# Mutating a minibinder against protein RnfH

The starting design is an 80-residue minibinder that lays three of its strands against the strands and adjoining loops of its target, protein RnfH.

Target sequence: MSARLSIEVCYASAGEQALIAVELPEGATLRQALDASGILRRFPQIDLDTQKVGVFGKLKPLDAVLNDHDRVEIYRPLLVDPKVSRQRRVEKTRKAGSIEGRRWQNKDSR

Starting binder: SREALAEALLNRLIELRDEDGKVYEARALAINDNGNANAFARADGKTEPVTLEALSERHLRARTKDGKEFDVTATIIDAQ

The two are predicted to dock like this:
Amino acid sequence: MSARLSIEVCYASAGEQALIAVELPEGATLRQALDASGILRRFPQIDLDTQKVGVFGKLKPLDAVLNDHDRVEIYRPLLVDPKVSRQRRVEKTRKAGSIEGRRWQNKDSR
Amino acid sequence: SREALAEALLNRLIELRDEDGKVYEARALAINDNGNANAFARADGKTEPVTLEALSERHLRARTKDGKEFDVTATIIDAQ
């Protein structure tokens, strides 16, 4: 008999949404949840070199140990690490995050 | 714009409330080609994929995988 974790693995892109439930033994890692779900094989566009993973919005390394009822999330590609992100904030940080918002902010250019 | 409203939901913790008063915790992880958010909504320990169309700043139309549509009020509940 082994303790079991009920883990969900979720991913979304512009054209895809997936939610996969897996059961893992106690002590299982985030990497093991990804492997058991098969999500990287189902969605070969997922690239862990450019896409971070996490649990409930917090970034985690692949060897992080999971808790029961964790939801593993695969985030869209991020452009920068924390060090580079700090440098960009010093330069300019008023982008609105959308095409229309960027156009508005670029016109103001402060 | 409606696309800007959907983009504002990305990576935020969102409370959705439907017309029956049921509350969901939701996460939007992507914007689809129609400008709607591809999200995952959780209630009663069960997660369901949904697409969220921004009708206004606080009002969204949710569509489930089987095509059911329902309106929700959205509140961002994380710290900014």

Binder Phe40 lies across target Cys10, Tyr11, Ala12, Gln17 and Ala18, while binder Leu29 rests on target Tyr75. Binder Arg27 and Arg42 sit near target Arg71, and binder Thr47 hydrogen-bonds to target Glu8.

All structures and outcomes here are predictions, with no measurements behind them. Every mutation is in the binder, and each mutant is made from and compared with the best design so far.

## p.Leu10Asp/p.Ala39Thr

Loop residue Leu10 grazes target Arg76, and Ala39 in strand 3 makes a backbone hydrogen bond to target Gln17. This mutant may well bind less tightly than the starting design, by prediction. No reliable pose emerges to show which mutation is responsible.

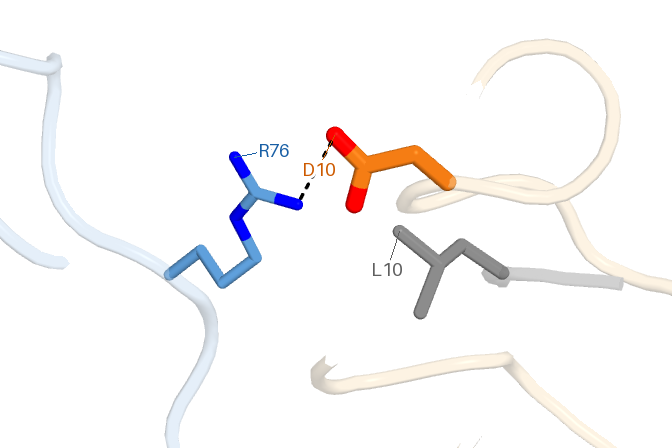
p.Leu10Asp beside target Arg76, with the old side chain gray, the new one orange and the target blue. In every panel, a dashed line is a polar contact in that particular model; the description keeps to bonds found in a majority of the models.

## p.Val50Ile/p.Glu69Val

Val50 in strand 4 makes a backbone hydrogen bond to target Gln17; Glu69 in strand 6 has no lasting contact. Together, these mutations have little effect on predicted binding. Ile50 keeps the bond, as backbone contacts often allow, and binder Glu25 gains a salt bridge to target Arg71.

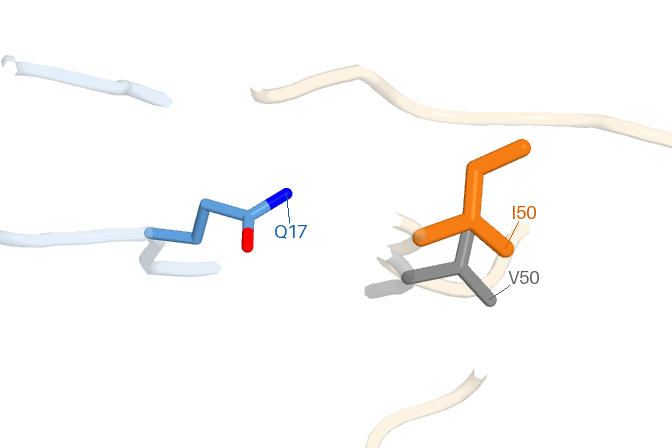
p.Val50Ile beside target Gln17.

## p.Ala8Arg

Ala8 in helix 1 makes no consistent target contact. With p.Ala8Arg, modelled binding holds steady. The arginine finds no partner either, although binder Pro49 now touches target Leu19.

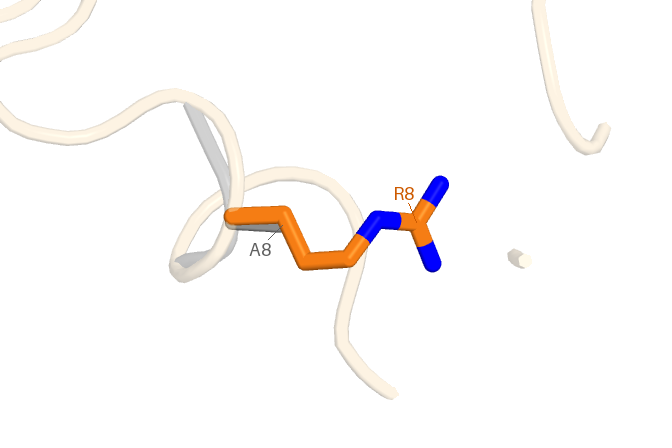
p.Ala8Arg, with the old binder overlaid on the new pose and no target residue near enough to draw.

## p.Asn32Trp/p.Thr47Ile

Asn32 in strand 2 touches target Ala14; Thr47 in strand 4 hydrogen-bonds to target Glu8 and touches target Leu19. This mutant is predicted to bind far less tightly, and it cannot be placed reliably. Tryptophan's bulk or the loss of threonine's hydroxyl could be to blame.

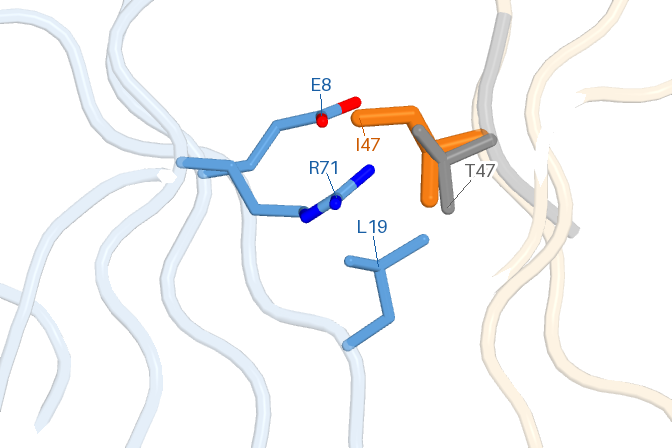
p.Thr47Ile overlaid on the earlier pose, with target Glu8, Leu19 and Arg71.

## p.Arg27Val

Arg27 in strand 2 forms a salt bridge with target Glu73 but lies near the positive target Arg71. Introducing p.Arg27Val greatly improves predicted binding, giving a new best design so far.

Val27 packs against both residues. Binder Leu10, Asn11 and Leu13 settle against target Arg76, Tyr75 and Phe56 respectively, while binder Phe40 loses target Ala12. A compact, neutral residue suited to strands probably relieves repulsion and lets the surfaces close up, outweighing the lost salt bridge.

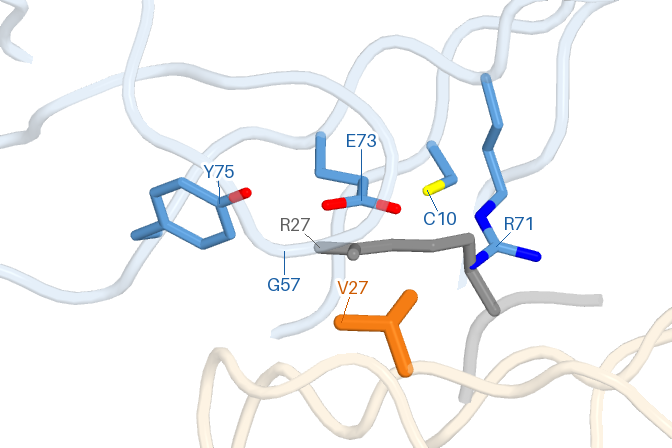
p.Arg27Val among target Cys10, Gly57, Arg71, Glu73 and Tyr75.

## p.Ala4Glu

Ala4 in helix 1 has no regular partner on the target. With p.Ala4Glu, computed binding stays about level. Glutamate also forms no lasting contact, which probably explains the indifference.

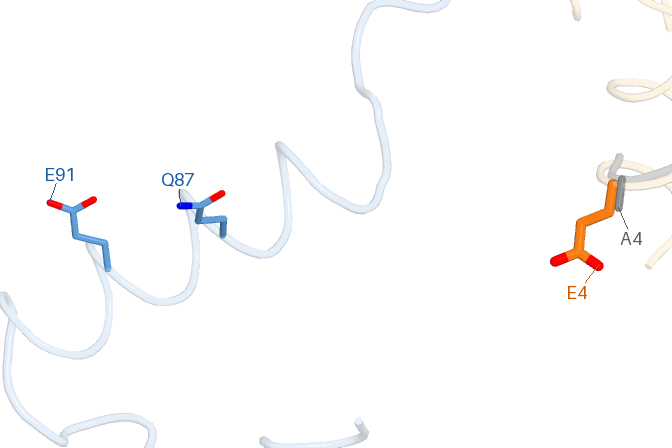
p.Ala4Glu with target Gln87 and Glu91.

## p.Glu3Ile

Glu3, on the same helix, does not consistently reach the target. The isoleucine mutant is expected to bind about as tightly as the best design so far. Trading charge for a hydrophobic side chain creates no stable contact.

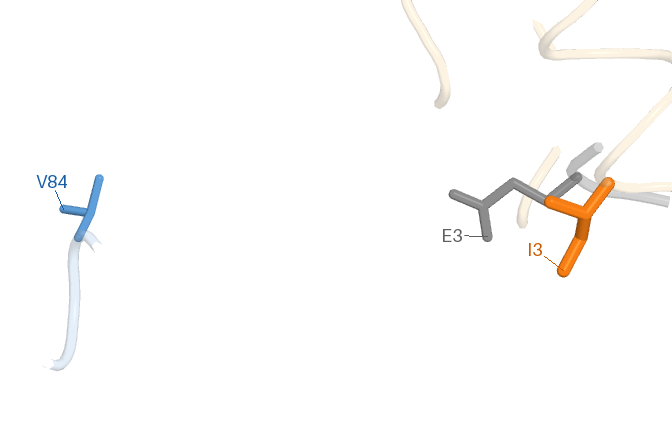
p.Glu3Ile with target Val84.

## p.Val27Glu

Val27 rests against target Arg71 and Glu73. In this binder, p.Val27Glu severely impairs predicted binding. Glu27 still touches target Glu73, but now two negative charges meet. Either charge at position 27 apparently finds a neighbour that repels it, which would explain why valine outperforms both arginine and glutamate.

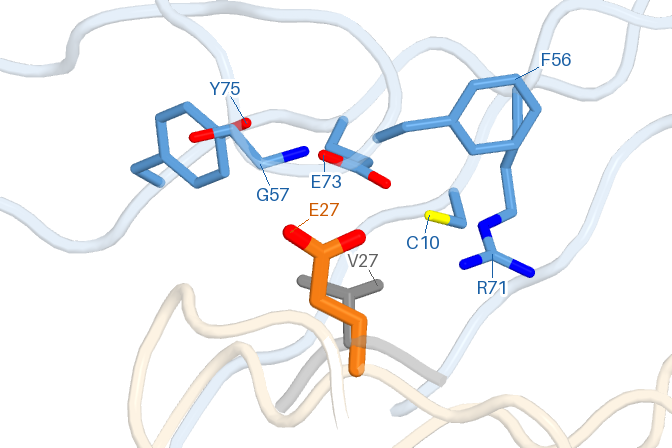
p.Val27Glu among target Cys10, Phe56, Gly57, Arg71, Glu73 and Tyr75.

## p.Leu13Arg

Leu13 in strand 1 lies against target Phe56. With p.Leu13Arg, predicted binding improves, and the mutation is carried forward. Arg13 keeps that contact. Arginine can interact favorably with an aromatic ring, but the unchanged contacts do not establish the reason.

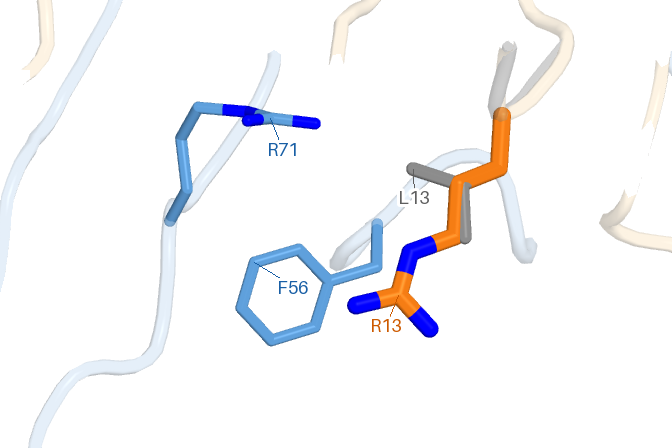
p.Leu13Arg beside target Phe56 and Arg71.

## p.Leu10Val/p.Asn38Ile

Leu10 touches target Arg76. Asn38 in strand 3 hydrogen-bonds to the backbone of target Ser13 and Ala14 and touches target Gln17. The prediction is that this mutant may well bind more tightly, and both mutations are kept.

Val10 retains target Arg76, and Ile38 packs against target Ala12 and Gln17. Binder Asn11 gains a hydrogen bond to the backbone of target Arg76, while binder Ala39 loses its bond to target Gln17 and binder Arg13 nears the like-charged target Arg71. The new packing and bond may outweigh these costs, but neither mutation can be credited alone.

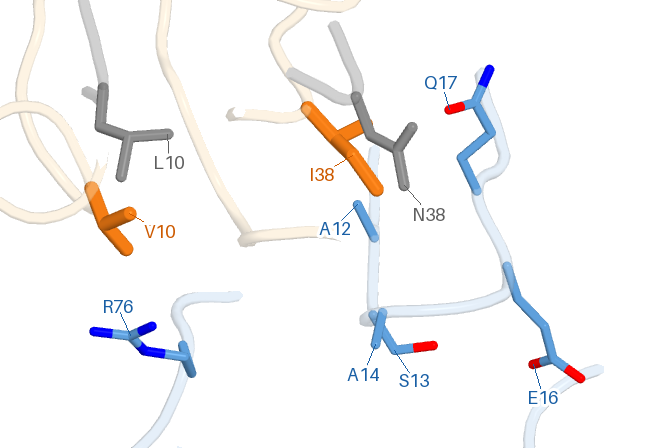
p.Leu10Val/p.Asn38Ile with target Ala12, Ser13, Ala14, Glu16, Gln17 and Arg76.

## p.Arg42Asn/p.Asp78Lys

Arg42 in strand 3 forms a salt bridge with target Glu8, touches target Phe56 and hydrogen-bonds to the backbone of target His69, close to target Arg71. Loop residue Asp78 brushes target Gly57. These mutations leave modelled binding essentially unchanged. Neither new residue holds a contact, so reduced repulsion from target Arg71 may offset the lost interactions.

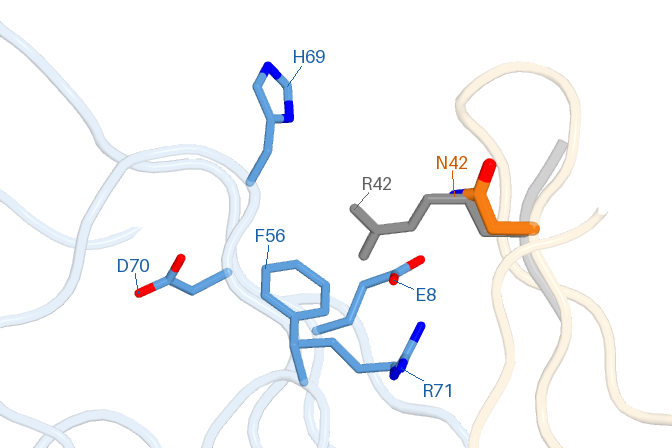
p.Arg42Asn with target Glu8, Phe56, His69, Asp70 and Arg71.

## p.Thr47Arg

Thr47 hydrogen-bonds to target Glu8 and packs against it and target Leu19. With p.Thr47Arg, predicted binding weakens sharply. Arg47 keeps only target Leu19 and forms no salt bridge, while binder Glu25 and Val27 lose hold of target Arg71. The long side chain seems to shift the interface without replacing threonine's short-range bond.

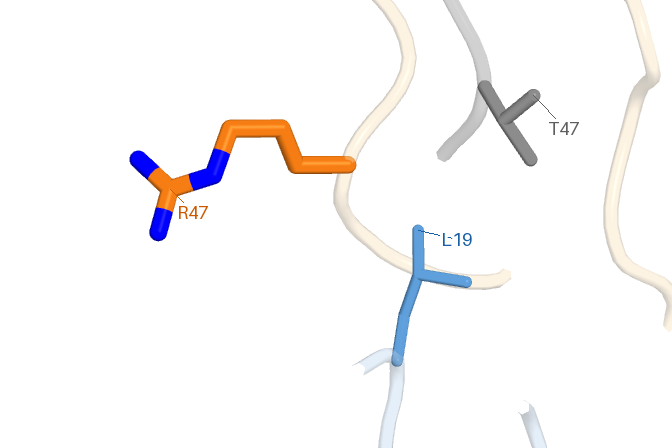
p.Thr47Arg beside target Leu19, with the old binder overlaid on the new pose.

## p.Glu25Asp/p.Lys68Arg

Glu25 in strand 2 forms a salt bridge with target Arg71; Lys68 in strand 6 has no lasting contact. This mutant is expected to bind more tightly and becomes the best design so far. Asp25 keeps the bridge and adds a backbone hydrogen bond to the same arginine, while binder Arg68 stays unengaged. The shorter acid is the likelier contributor, though it is not tested alone.

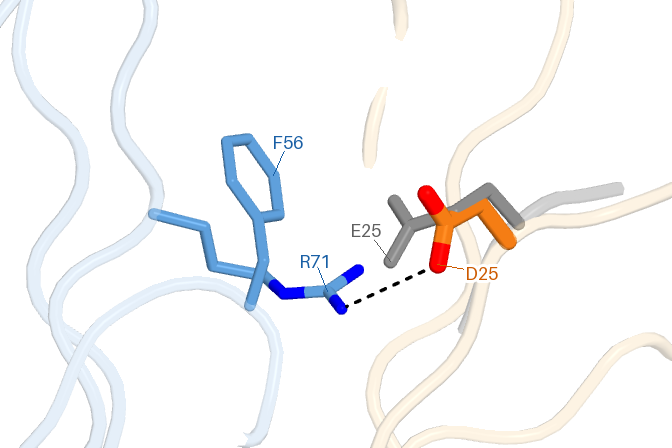
p.Glu25Asp beside target Phe56 and Arg71.

## p.Val27Asp/p.Phe40Leu

Val27 touches target Arg71 and Glu73, and Phe40 in strand 3 covers target Cys10, Tyr11, Ala12, Ala18 and Leu19. Introduced together, these mutations greatly impair computed binding. No dependable pose results. Aspartate may repel target Glu73, and leucine may cover less surface than the ring, but their effects cannot be separated.

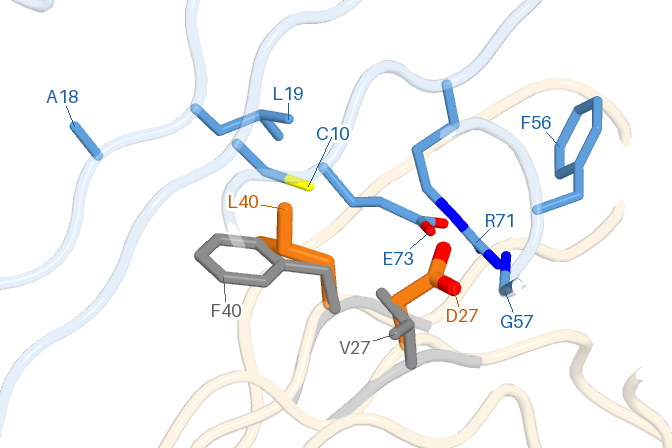
p.Val27Asp/p.Phe40Leu overlaid on the earlier pose, with target residues including Cys10, Leu19, Arg71 and Glu73.

## p.Arg13Ile/p.Phe40Gln

Arg13 rests on target Phe56 near target Arg71, and Phe40 spans the patch around target Cys10 and Ala18. With both replaced, predicted binding falls steeply. The pose is uncertain. Polar glutamine plausibly suits that largely nonpolar patch poorly, although losing binder Arg13 may also contribute.

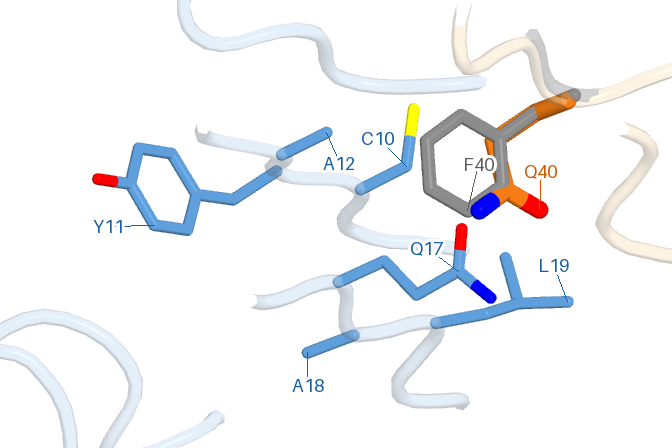
p.Phe40Gln overlaid on the earlier pose, with target Cys10, Tyr11, Ala12, Gln17, Ala18 and Leu19.

## p.Ile38Leu

Ile38 sits against target Ala12 and Gln17. As modelled, the leucine mutant may well bind as tightly as the best design so far, and isoleucine stays. Leu38 additionally reaches target Ala14, and binder Ala39 regains its backbone bond to target Gln17. Either hydrophobic isomer seems to serve, with no clear benefit from the extra contacts.

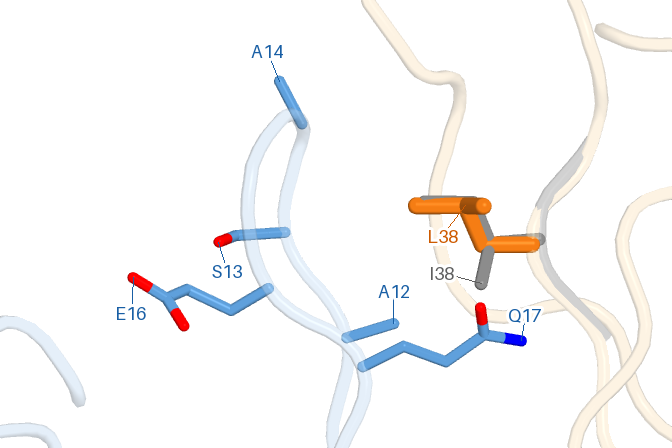
p.Ile38Leu with target Ala12, Ser13, Ala14, Glu16 and Gln17.

## p.Leu29Ser

Leu29 in strand 2 nestles against target Cys10, Tyr11 and Tyr75. Introducing p.Leu29Ser strongly impairs predicted binding. Ser29 only skims target Ala12, Ile74 and Arg76, and binder Phe40 gains a backbone hydrogen bond to target Arg71, suggesting a shifted pose. Serine is probably too small and polar to replace leucine's packing.

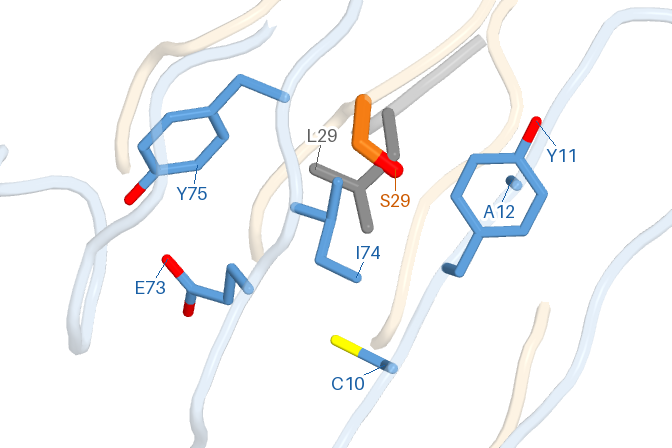
p.Leu29Ser among target Cys10, Tyr11, Ala12, Glu73, Ile74 and Tyr75.

## The final design and what RnfH favors

The best design overall carries p.Leu10Val/p.Leu13Arg/p.Glu25Asp/p.Arg27Val/p.Asn38Ile/p.Lys68Arg. It is predicted to bind far better than the starting design, with a confidently modelled interface.

Final binder: SREALAEALVNRRIELRDEDGKVYDAVALAINDNGNAIAFARADGKTEPVTLEALSERHLRARTKDGREFDVTATIIDAQ

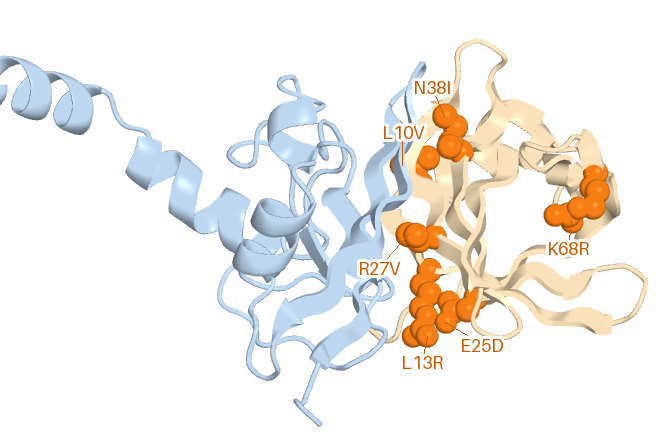
The final complex, with the target pale blue, the binder pale orange and the mutated side chains as orange spheres.

The predictions favor a hydrophobic centre on the binder's strands: compact, neutral Val27 against target Arg71 and Glu73, and Leu29 against target Cys10, Tyr11 and Tyr75. They also point to aromatic Phe40 and to isoleucine or leucine at binder position 38, though that evidence rests largely on double mutants.

Around this centre, they favor binder Arg13 on target Phe56, a small hydrogen-bonding Thr47 facing target Glu8 and, tentatively, a short acid at position 25 facing target Arg71. Binder positions 3, 4 and 8 appear to matter little. The changes to avoid are a charge at binder position 27, a small polar residue at 29, a long side chain at 47 and, probably, loss of the ring at 40.